Designing a minibinder against a Paenibacillus exonuclease

A phenylalanine sits in a surface loop of an exonuclease from Paenibacillus, with a glycine and an arginine for neighbours. That loop is part of the site facing our 66-residue minibinder. Every structure and binding outcome here is computed, and nothing has been measured.

The target, possibly one domain of the enzyme: MLAVIFDVETTYVTVKGEIPEIVEIGACKVNLNPYDPLEAGTDCFQCYTFPEIKGRFGKKTLKFIGLKEEDLGKVVPFREGYDRFMEWIGSELVYFCSWGVDDRKILLEHCRRFDLSQSWLNHYHDIQRPISQLLVKRNQMKLKDAIELAGIEKEGRFHSALVDAINTTKLFVRYYDQLNLRAAIRG

The starting binder: GKSPEEIFEEEVKQMDRESYDELKELIDTSDDDDEFYKEAKKILMAHYEERQELEKEYEEAEKEEQ

Structure prediction before any mutation:
């Protein structure tokens, strides 16, 4: 059994009723049976995808994600990115985790629009809420602030789904015993 | 002589550089977001398709060395 800690980056939405379109998927694996925190964040996934549904992105979005020459092999259509992500996840039973529920909602909507299976996201736990309750007695807090308050050295820089997934994984490991994930998994 | 892997890696680097340079030029010269999107998509789709072809050629070259 695995936890997959994921994050997505999207286009900026300026038209009411439009969804953000995914431009990056990042994720990391954590072994849960047995629980292996020492290897957490060493097996990670990254791809970049270009918008296909509404075609609404400009230079600002592309500059924001910080795409480099060496990353071009990871730039794919969303359907290909989905297939690579599913292949990387493999056939083991997985619980998906993210920092807040919005990334799951966006990913589900893309699966629906591209006519792709979304049942794999049914085993899901938001970790923002329980960690925010632990650290500041609130339901939400920024990932950056949680990393700082936990005394964790921040990995990398701004607005990368991979970087955010790695940092979220560090919080997952740090607070694993307080997440009560074992009770939720036993179902 | 270079191995099929070394040839593949060199060709991928050159192709990535060419596509990245096209994308950078488009960023610098485009005035319209809809035009930018259409052209950027063409560049990225062409790069993806060309890279798939290079990977196929590499796999065939690896088989012939065996």
């Amino acid at each position: 059994m695995l936890a997959v800690i994921f994050d997505v980056e999207t286009t900026y939405v300026t038209v009411k009723g439009e969804i953000p379109e995914i431009v990056e998927i990042g994720a990391c694996k954590v072994n849960l049976n047995p629980y292996d925190p020492l290897e957490a964040g060493t097996d990670c996934f990254q791809c970049y995808t270009f918008p296909e549904i509404k075609g609404r992105f400009g230079k600002k979005t592309l500059k924001f994600i910080g795409l480099k020459e060496e990353d071009l092999g990871k730039v794919v259509p969303f359907r290909e990115g989905y297939d690579r992500f599913m292949e990387w996840i493999g056939s083991e039973l997985v619980y998906f985790c993210s920092w807040g529920v919005d990334d799951r909602k966006i990913l589900l909507e893309h699966c629906r629009r591209f006519d792709l299976s979304q049942s794999w996201l049914n085993h899901y736990h938001d970790i923002q809420r329980p960690i925010s309750q632990l650290l500041v007695k609130r339901n939400q807090m920024k990932l950056k602030d949680a990393i700082e308050l936990a005394g964790i050295e921040k990995e990398g820089r701004f607005h990368s789904a991979l970087v955010d997934a790695i940092n979220t994984t560090k919080l997952f490991v740090r607070y694993y015993d307080q997440l009560n994930l074992r009770a939720a998994i036993r179902g | 002589g270079k191995s099929p892997e070394e040839i593949f890696e060199e060709e991928v680097k050159q192709m990535d550089r060419e596509s990245y340079d096209e994308l950078k030029e488009l960023i610098d010269t485009s005035d319209d977001d809809d035009e930018f999107y259409k052209e950027a998509k063409k560049i990225l789709m062409a790069h993806y398709e060309e890279r798939q072809e290079l990977e196929k050629e590499y796999e065939e070259a690896e088989k012939e060395e065996q």

The phenylalanine is the target's F57. At the start, the binder's first helix lies along target L62, E69 and L72, while its second runs from F57 past F50 to V76 and P77. Each round mutates the binder and is judged against the best design so far.

1. Q: Binder Y20, in the first helix, rests against target K68 and E69. What does Y20W do? A: By the model, the design is more likely to bind, and W20 stays. The tryptophan keeps its old neighbours and also reaches target L67 and L72. Its broader ring probably covers nonpolar surface that tyrosine leaves exposed.

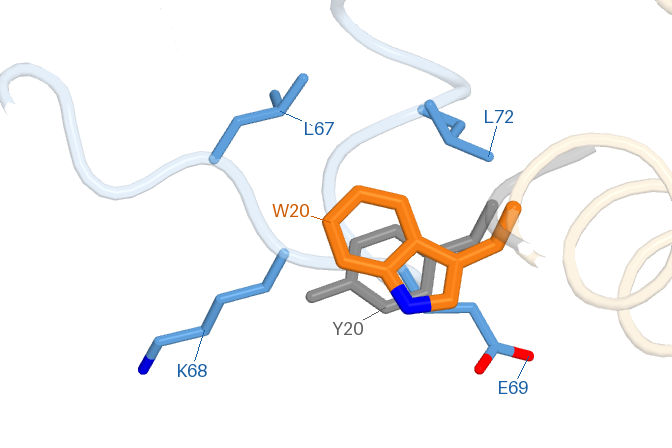
Y20W beside target L67, K68, E69 and L72, with the old side chain gray, the new one orange and target residues blue. These views use one predicted model apiece and draw its polar contacts as dashes; the text counts only contacts that most of the models share.

2. Q: In the first helix, binder L23 touches target L62. In the second, D34 forms a salt bridge with target R56, and Y48 lies on target V76, P77 and E80, hydrogen bonding to E80. How does L23V+D34Q+Y48F fare? A: It is about as likely to bind, by the model, and is not kept. V23 only grazes L62, Q34 loses the salt bridge, and F48 keeps the packing without the hydrogen bond. Binder Y37 picks up target G55. The lost contacts seem dispensable here, although gains and losses could be cancelling.

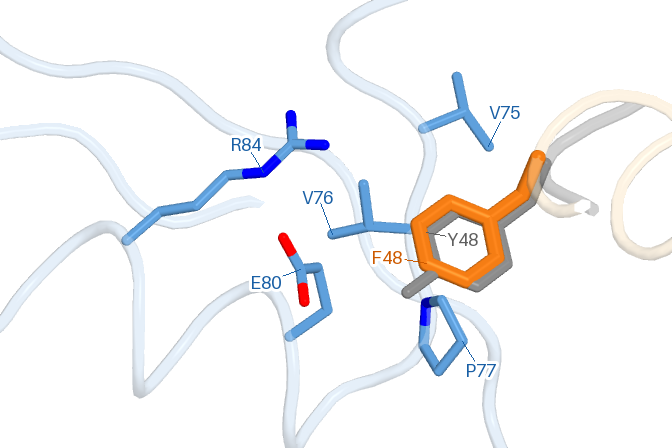
Y48F with target V75, V76, P77, E80 and R84.

3. Q: Binder K13, in the first helix, brushes target E69. In the second helix, D33 skims target R56, F57 and G58, and L44 sits on target F50 and V75. What comes of K13M+D33R+L44V? A: The model finds this variant far less likely to bind and cannot place it reliably, so we drop it. With no contacts to read, we can only infer: valine may be too short for the hydrophobic patch, and an arginine near target R56 may be repelled.

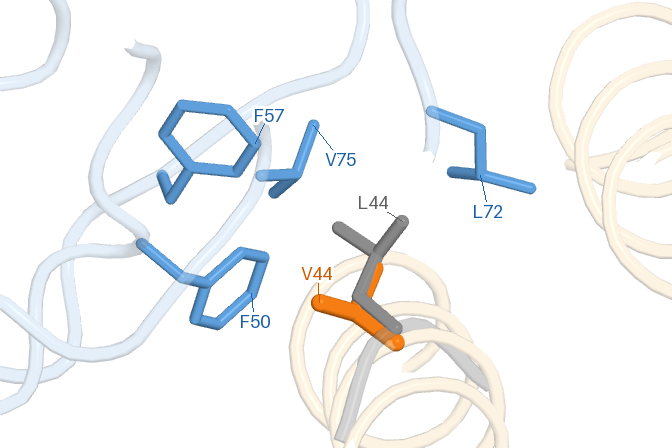
L44V with target F50, F57, L72 and V75.

4. Q: Take the same L44, on target F50 and V75, and Y48, on target V76, P77 and E80. What about L44F+Y48F? A: The pair makes the design more likely to bind in the model, and both are carried forward. F44 adds target F57, L67 and L72 to its contacts. F48 again gives up the hydrogen bond to E80, and binder M45 leaves target P77. A ring at 44 filling the space among aromatic and aliphatic side chains is the likeliest explanation, though neither mutation is tested alone.

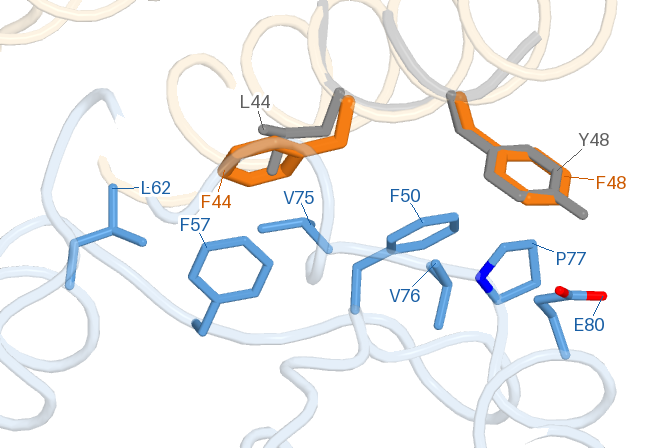
L44F+Y48F with target F50, F57, L62, V75, V76, P77 and E80.

5. Q: Binder I27, late in the first helix, hydrogen bonds through its backbone to target K59. Does I27M change anything? A: The predicted likelihood of binding is about the same, so I27 remains. Methionine keeps the backbone bond and lies along target K59, L62 and K63. More contact brings no clear gain, perhaps because a flexible chain gives up freedom to settle there.

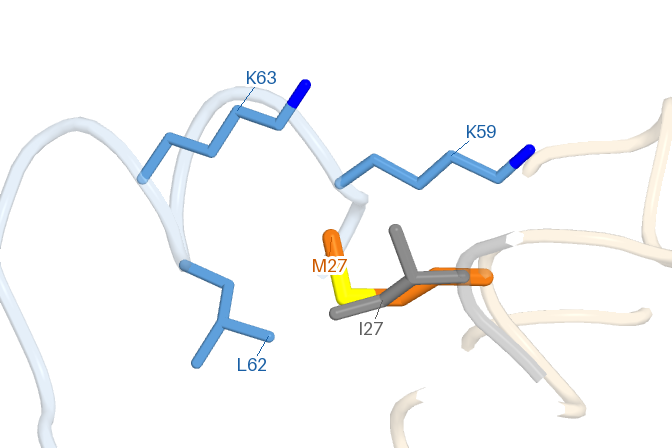
I27M with target K59, L62 and K63.

6. Q: Binder F48 covers target V76, P77 and E80. What happens with F48S? A: Binding becomes far less likely, by the model, and F48 stays. No dependable pose emerges. This lone mutation shows that the side chain matters: tyrosine and phenylalanine both offer a flat face to the valine and proline, which a small, polar serine presumably cannot replace.

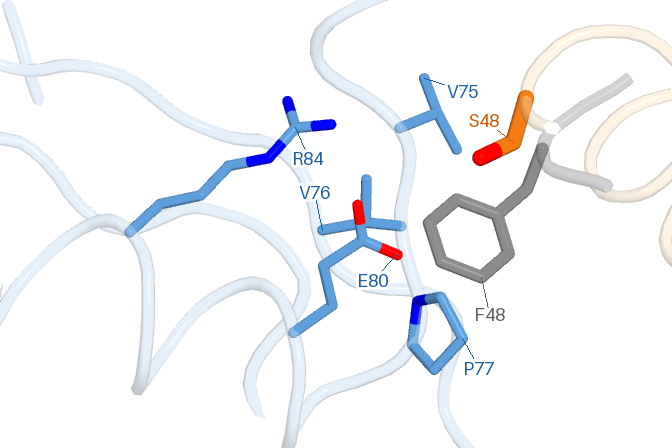
F48S with target V75, V76, P77, E80 and R84.

7. Q: Binder D16, in the first helix, touches target L72, while A40 and K42, in the second, have no lasting contact with the target. Where does D16N+A40L+K42A leave us? A: With a design that the model rates more likely to bind, and all three mutations are kept. N16 hydrogen bonds to the backbone of target E69, L40 reaches target F57, and A42 still touches nothing. Binder M45 regains target P77, while binder F36, F44 and R51 lose target F57, L72 and G73, respectively. An amide can donate a hydrogen bond where aspartate cannot, and leucine suits an aromatic neighbour, so either may contribute.

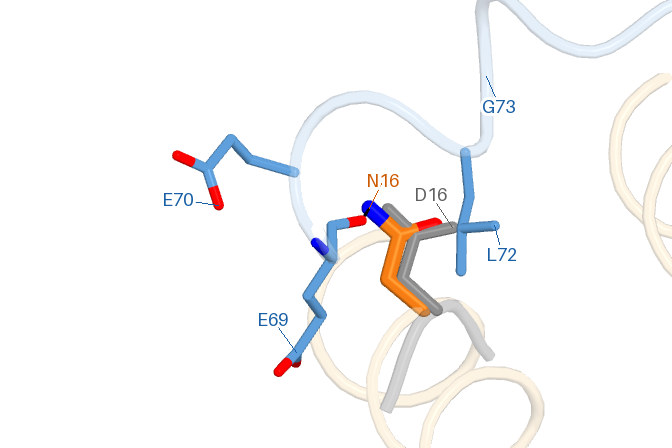
D16N with target E69, E70, L72 and G73.

8. Q: Binder F44 now nestles among target F50, F57, L67 and V75. What is the effect of F44V? A: By the model, the variant is far less likely to bind, and we set it aside. Valine retains F50 and V75 but loses F57 and L67, and a new contact between binder Y37 and target G55 does not compensate. The short side chain probably leaves the patch underfilled, which would also fit round 3.

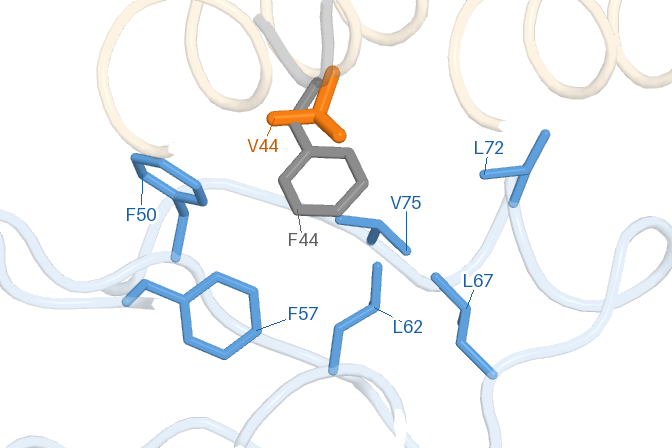
F44V with target F50, F57, L62, L67, L72 and V75.

9. Q: Binder K13 brushes target E69, H47 in the second helix leans on target L72, and F48 covers target V76, P77 and E80. How does K13D+H47Q+F48L compare? A: It comes out far less likely to bind in the model, and is discarded. D13 and Q47 keep their predecessors' contacts, but L48 only grazes target V76, P77 and R84. Binder N16 and R17 lose their hydrogen bond and salt bridge to target E69, and Y37 stops resting on target P51, though F44 regains target L72. Losing the ring at 48 is a plausible cause, as in round 6, but an acid near E69 may also hurt.

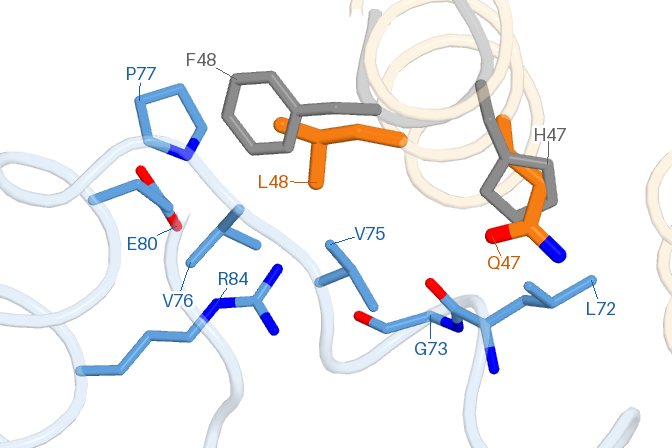
H47Q+F48L with target L72, G73, V75, V76, P77, E80 and R84.

10. Q: Binder S19, in the first helix, just reaches target L72, which H47 also touches. S30, in the connecting loop, bonds through its backbone to target K59. What follows from S19T+S30V+H47Q? A: The model makes it less likely to bind, so nothing is kept. T19 settles on L72, V30 retains the backbone bond, and Q47 has only glancing contact with target L72 and G73. Binder D31 gains a salt bridge to K59 as R17 loses its own to target E69. Both variants carrying Q47 do poorly, hinting that histidine fits better, but neither isolates it.

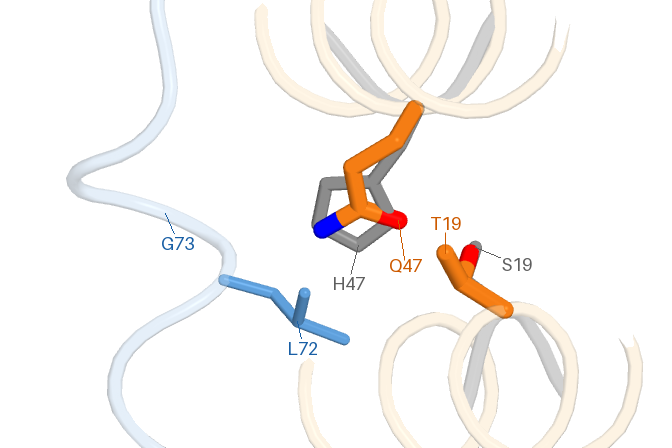
S19T+H47Q with target L72 and G73.

11. Q: Binder I27 meets target K59 and L62, and D33 has no steady partner. Y37, in the second helix, lies on target P51, R56 and F57 and hydrogen bonds to the P51 backbone. What does I27M+D33E+Y37D bring? A: The design is more likely to bind, by the model, and all three go forward. M27 lies along target K59, L62 and K63. E33 forms a salt bridge with R56, while D37 sits against R56 and hydrogen bonds to the F57 backbone. Binder K41 shifts from target F50 to P51. Since I27M alone makes little difference in round 5, the acids beside this positively charged loop are the likelier source of the gain.

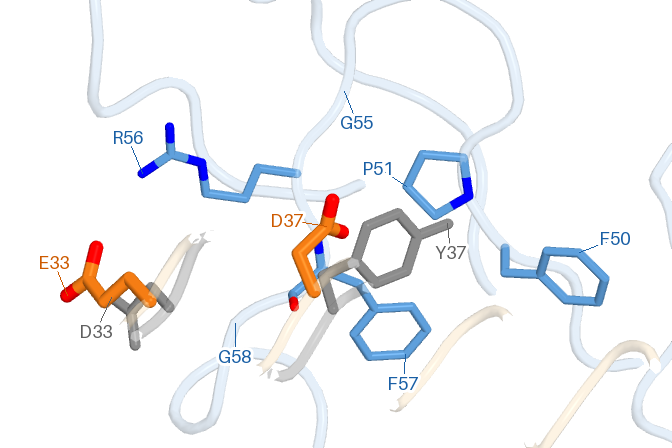
D33E+Y37D with target F50, P51, G55, R56, F57 and G58.

12. Q: In the second helix, binder K41 touches target P51 and hydrogen bonds to the backbone of target G55, and R51 skims target G73. What of K41F+R51Y? A: Predicted binding is far less likely, and the best design so far stands. The model settles on no trustworthy pose. Phenylalanine cannot make lysine's side-chain hydrogen bond and may crowd the loop, but the tyrosine could share the blame.

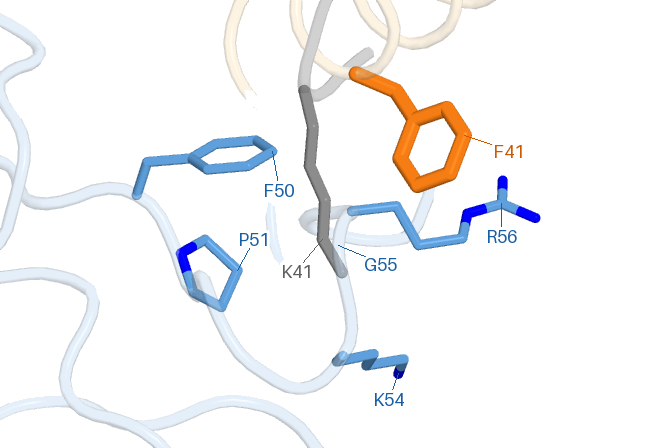
K41F with target F50, P51, K54, G55 and R56.

13. Q: Binder E33 pairs with target R56, F44 contacts target F50, F57, L67 and V75, and R51 skims target G73. How does E33W+F44M+R51G turn out? A: It is far less likely to bind, according to the model, and is not adopted. W33 loses the salt bridge and only brushes target R56, G58 and K59. M44 keeps F50 and V75 and gains target L72, but misses F57 and L67. G51 loses touch with the target, binder N16 loses its hydrogen bond, and M27 leaves target L62. The missing acid and ring may both count, and glycine may loosen the helix.

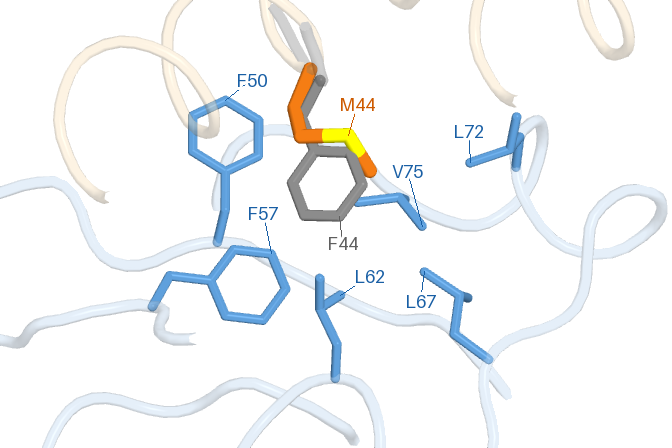
F44M with target F50, F57, L62, L67, L72 and V75.

14. Q: Binder S30 hydrogen bonds through its backbone to target K59. Does S30T matter? A: The design is about equally likely to bind, by the model, so serine stays. T30 keeps the bond, and binder D31 gains a salt bridge to K59. Serine, valine and threonine all preserve this bond, as we might expect of a main-chain interaction.

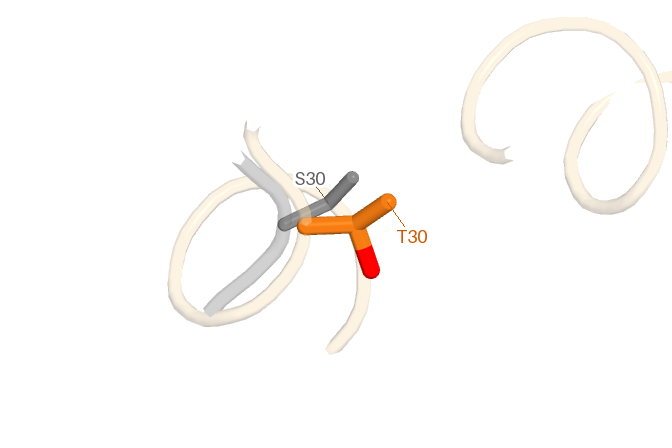
S30T, with no target residue close enough to be drawn.

15. Q: Binder R17, in the first helix, touches target E69, M27 lies along target K59, L62 and K63, and L40 rests on target F57. What does R17M+M27R+L40H do? A: The model judges it far less likely to bind, and we leave it behind. Its pose is too uncertain to read. Arginine between two target lysines invites repulsion, histidine is a more polar partner for F57, and methionine removes a positive charge near E69. Any of these could be responsible.

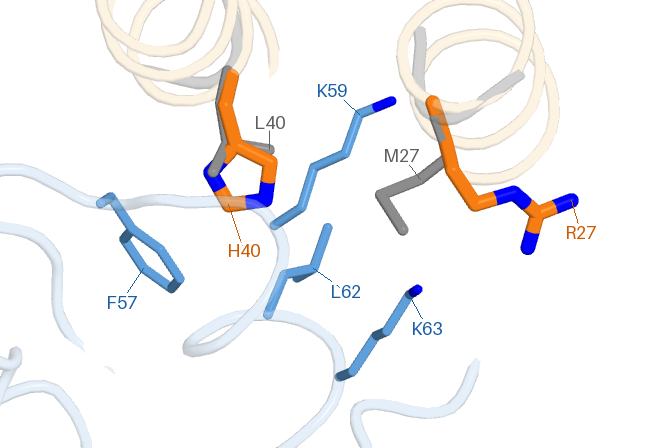
M27R+L40H laid onto the earlier design's pose, with target F57, K59, L62 and K63.

The best design overall comes from round 11 and carries D16N+Y20W+I27M+D33E+Y37D+A40L+K42A+L44F+Y48F. By the model, it is far more likely to bind than the starting design, and its interface is predicted with confidence.

The final binder: GKSPEEIFEEEVKQMNRESWDELKELMDTSDDEDEFDKELKAIFMAHFEERQELEKEYEEAEKEEQ

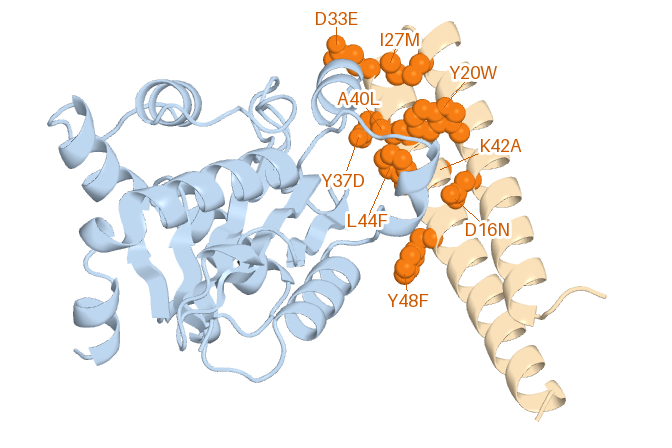
The whole final complex, with the target pale blue, the binder pale orange and side chains that differ from the start as orange spheres.

So what does this target want? The predictions favor three aromatic side chains on the binder, each supported by a single-mutation round: tryptophan at 20 against target L67 and L72, phenylalanine at 44 among target F50, F57, L67 and V75, and a ring at 48 over target V76 and P77, where a hydroxyl appears optional.

With less certainty, because these changes come in groups, they favor acids at binder 33 and 37 near target R56, leucine at 40 against target F57, asparagine at 16 for the target's E69 backbone, and leaving binder K41 and H47 in place. Binder 27 accepts isoleucine or methionine, and 30 accepts serine or threonine. The predictions argue most clearly against small side chains at 44 and 48, and more tentatively against nonaromatic replacements there or added positive charge facing the target's R56, K59 and K63.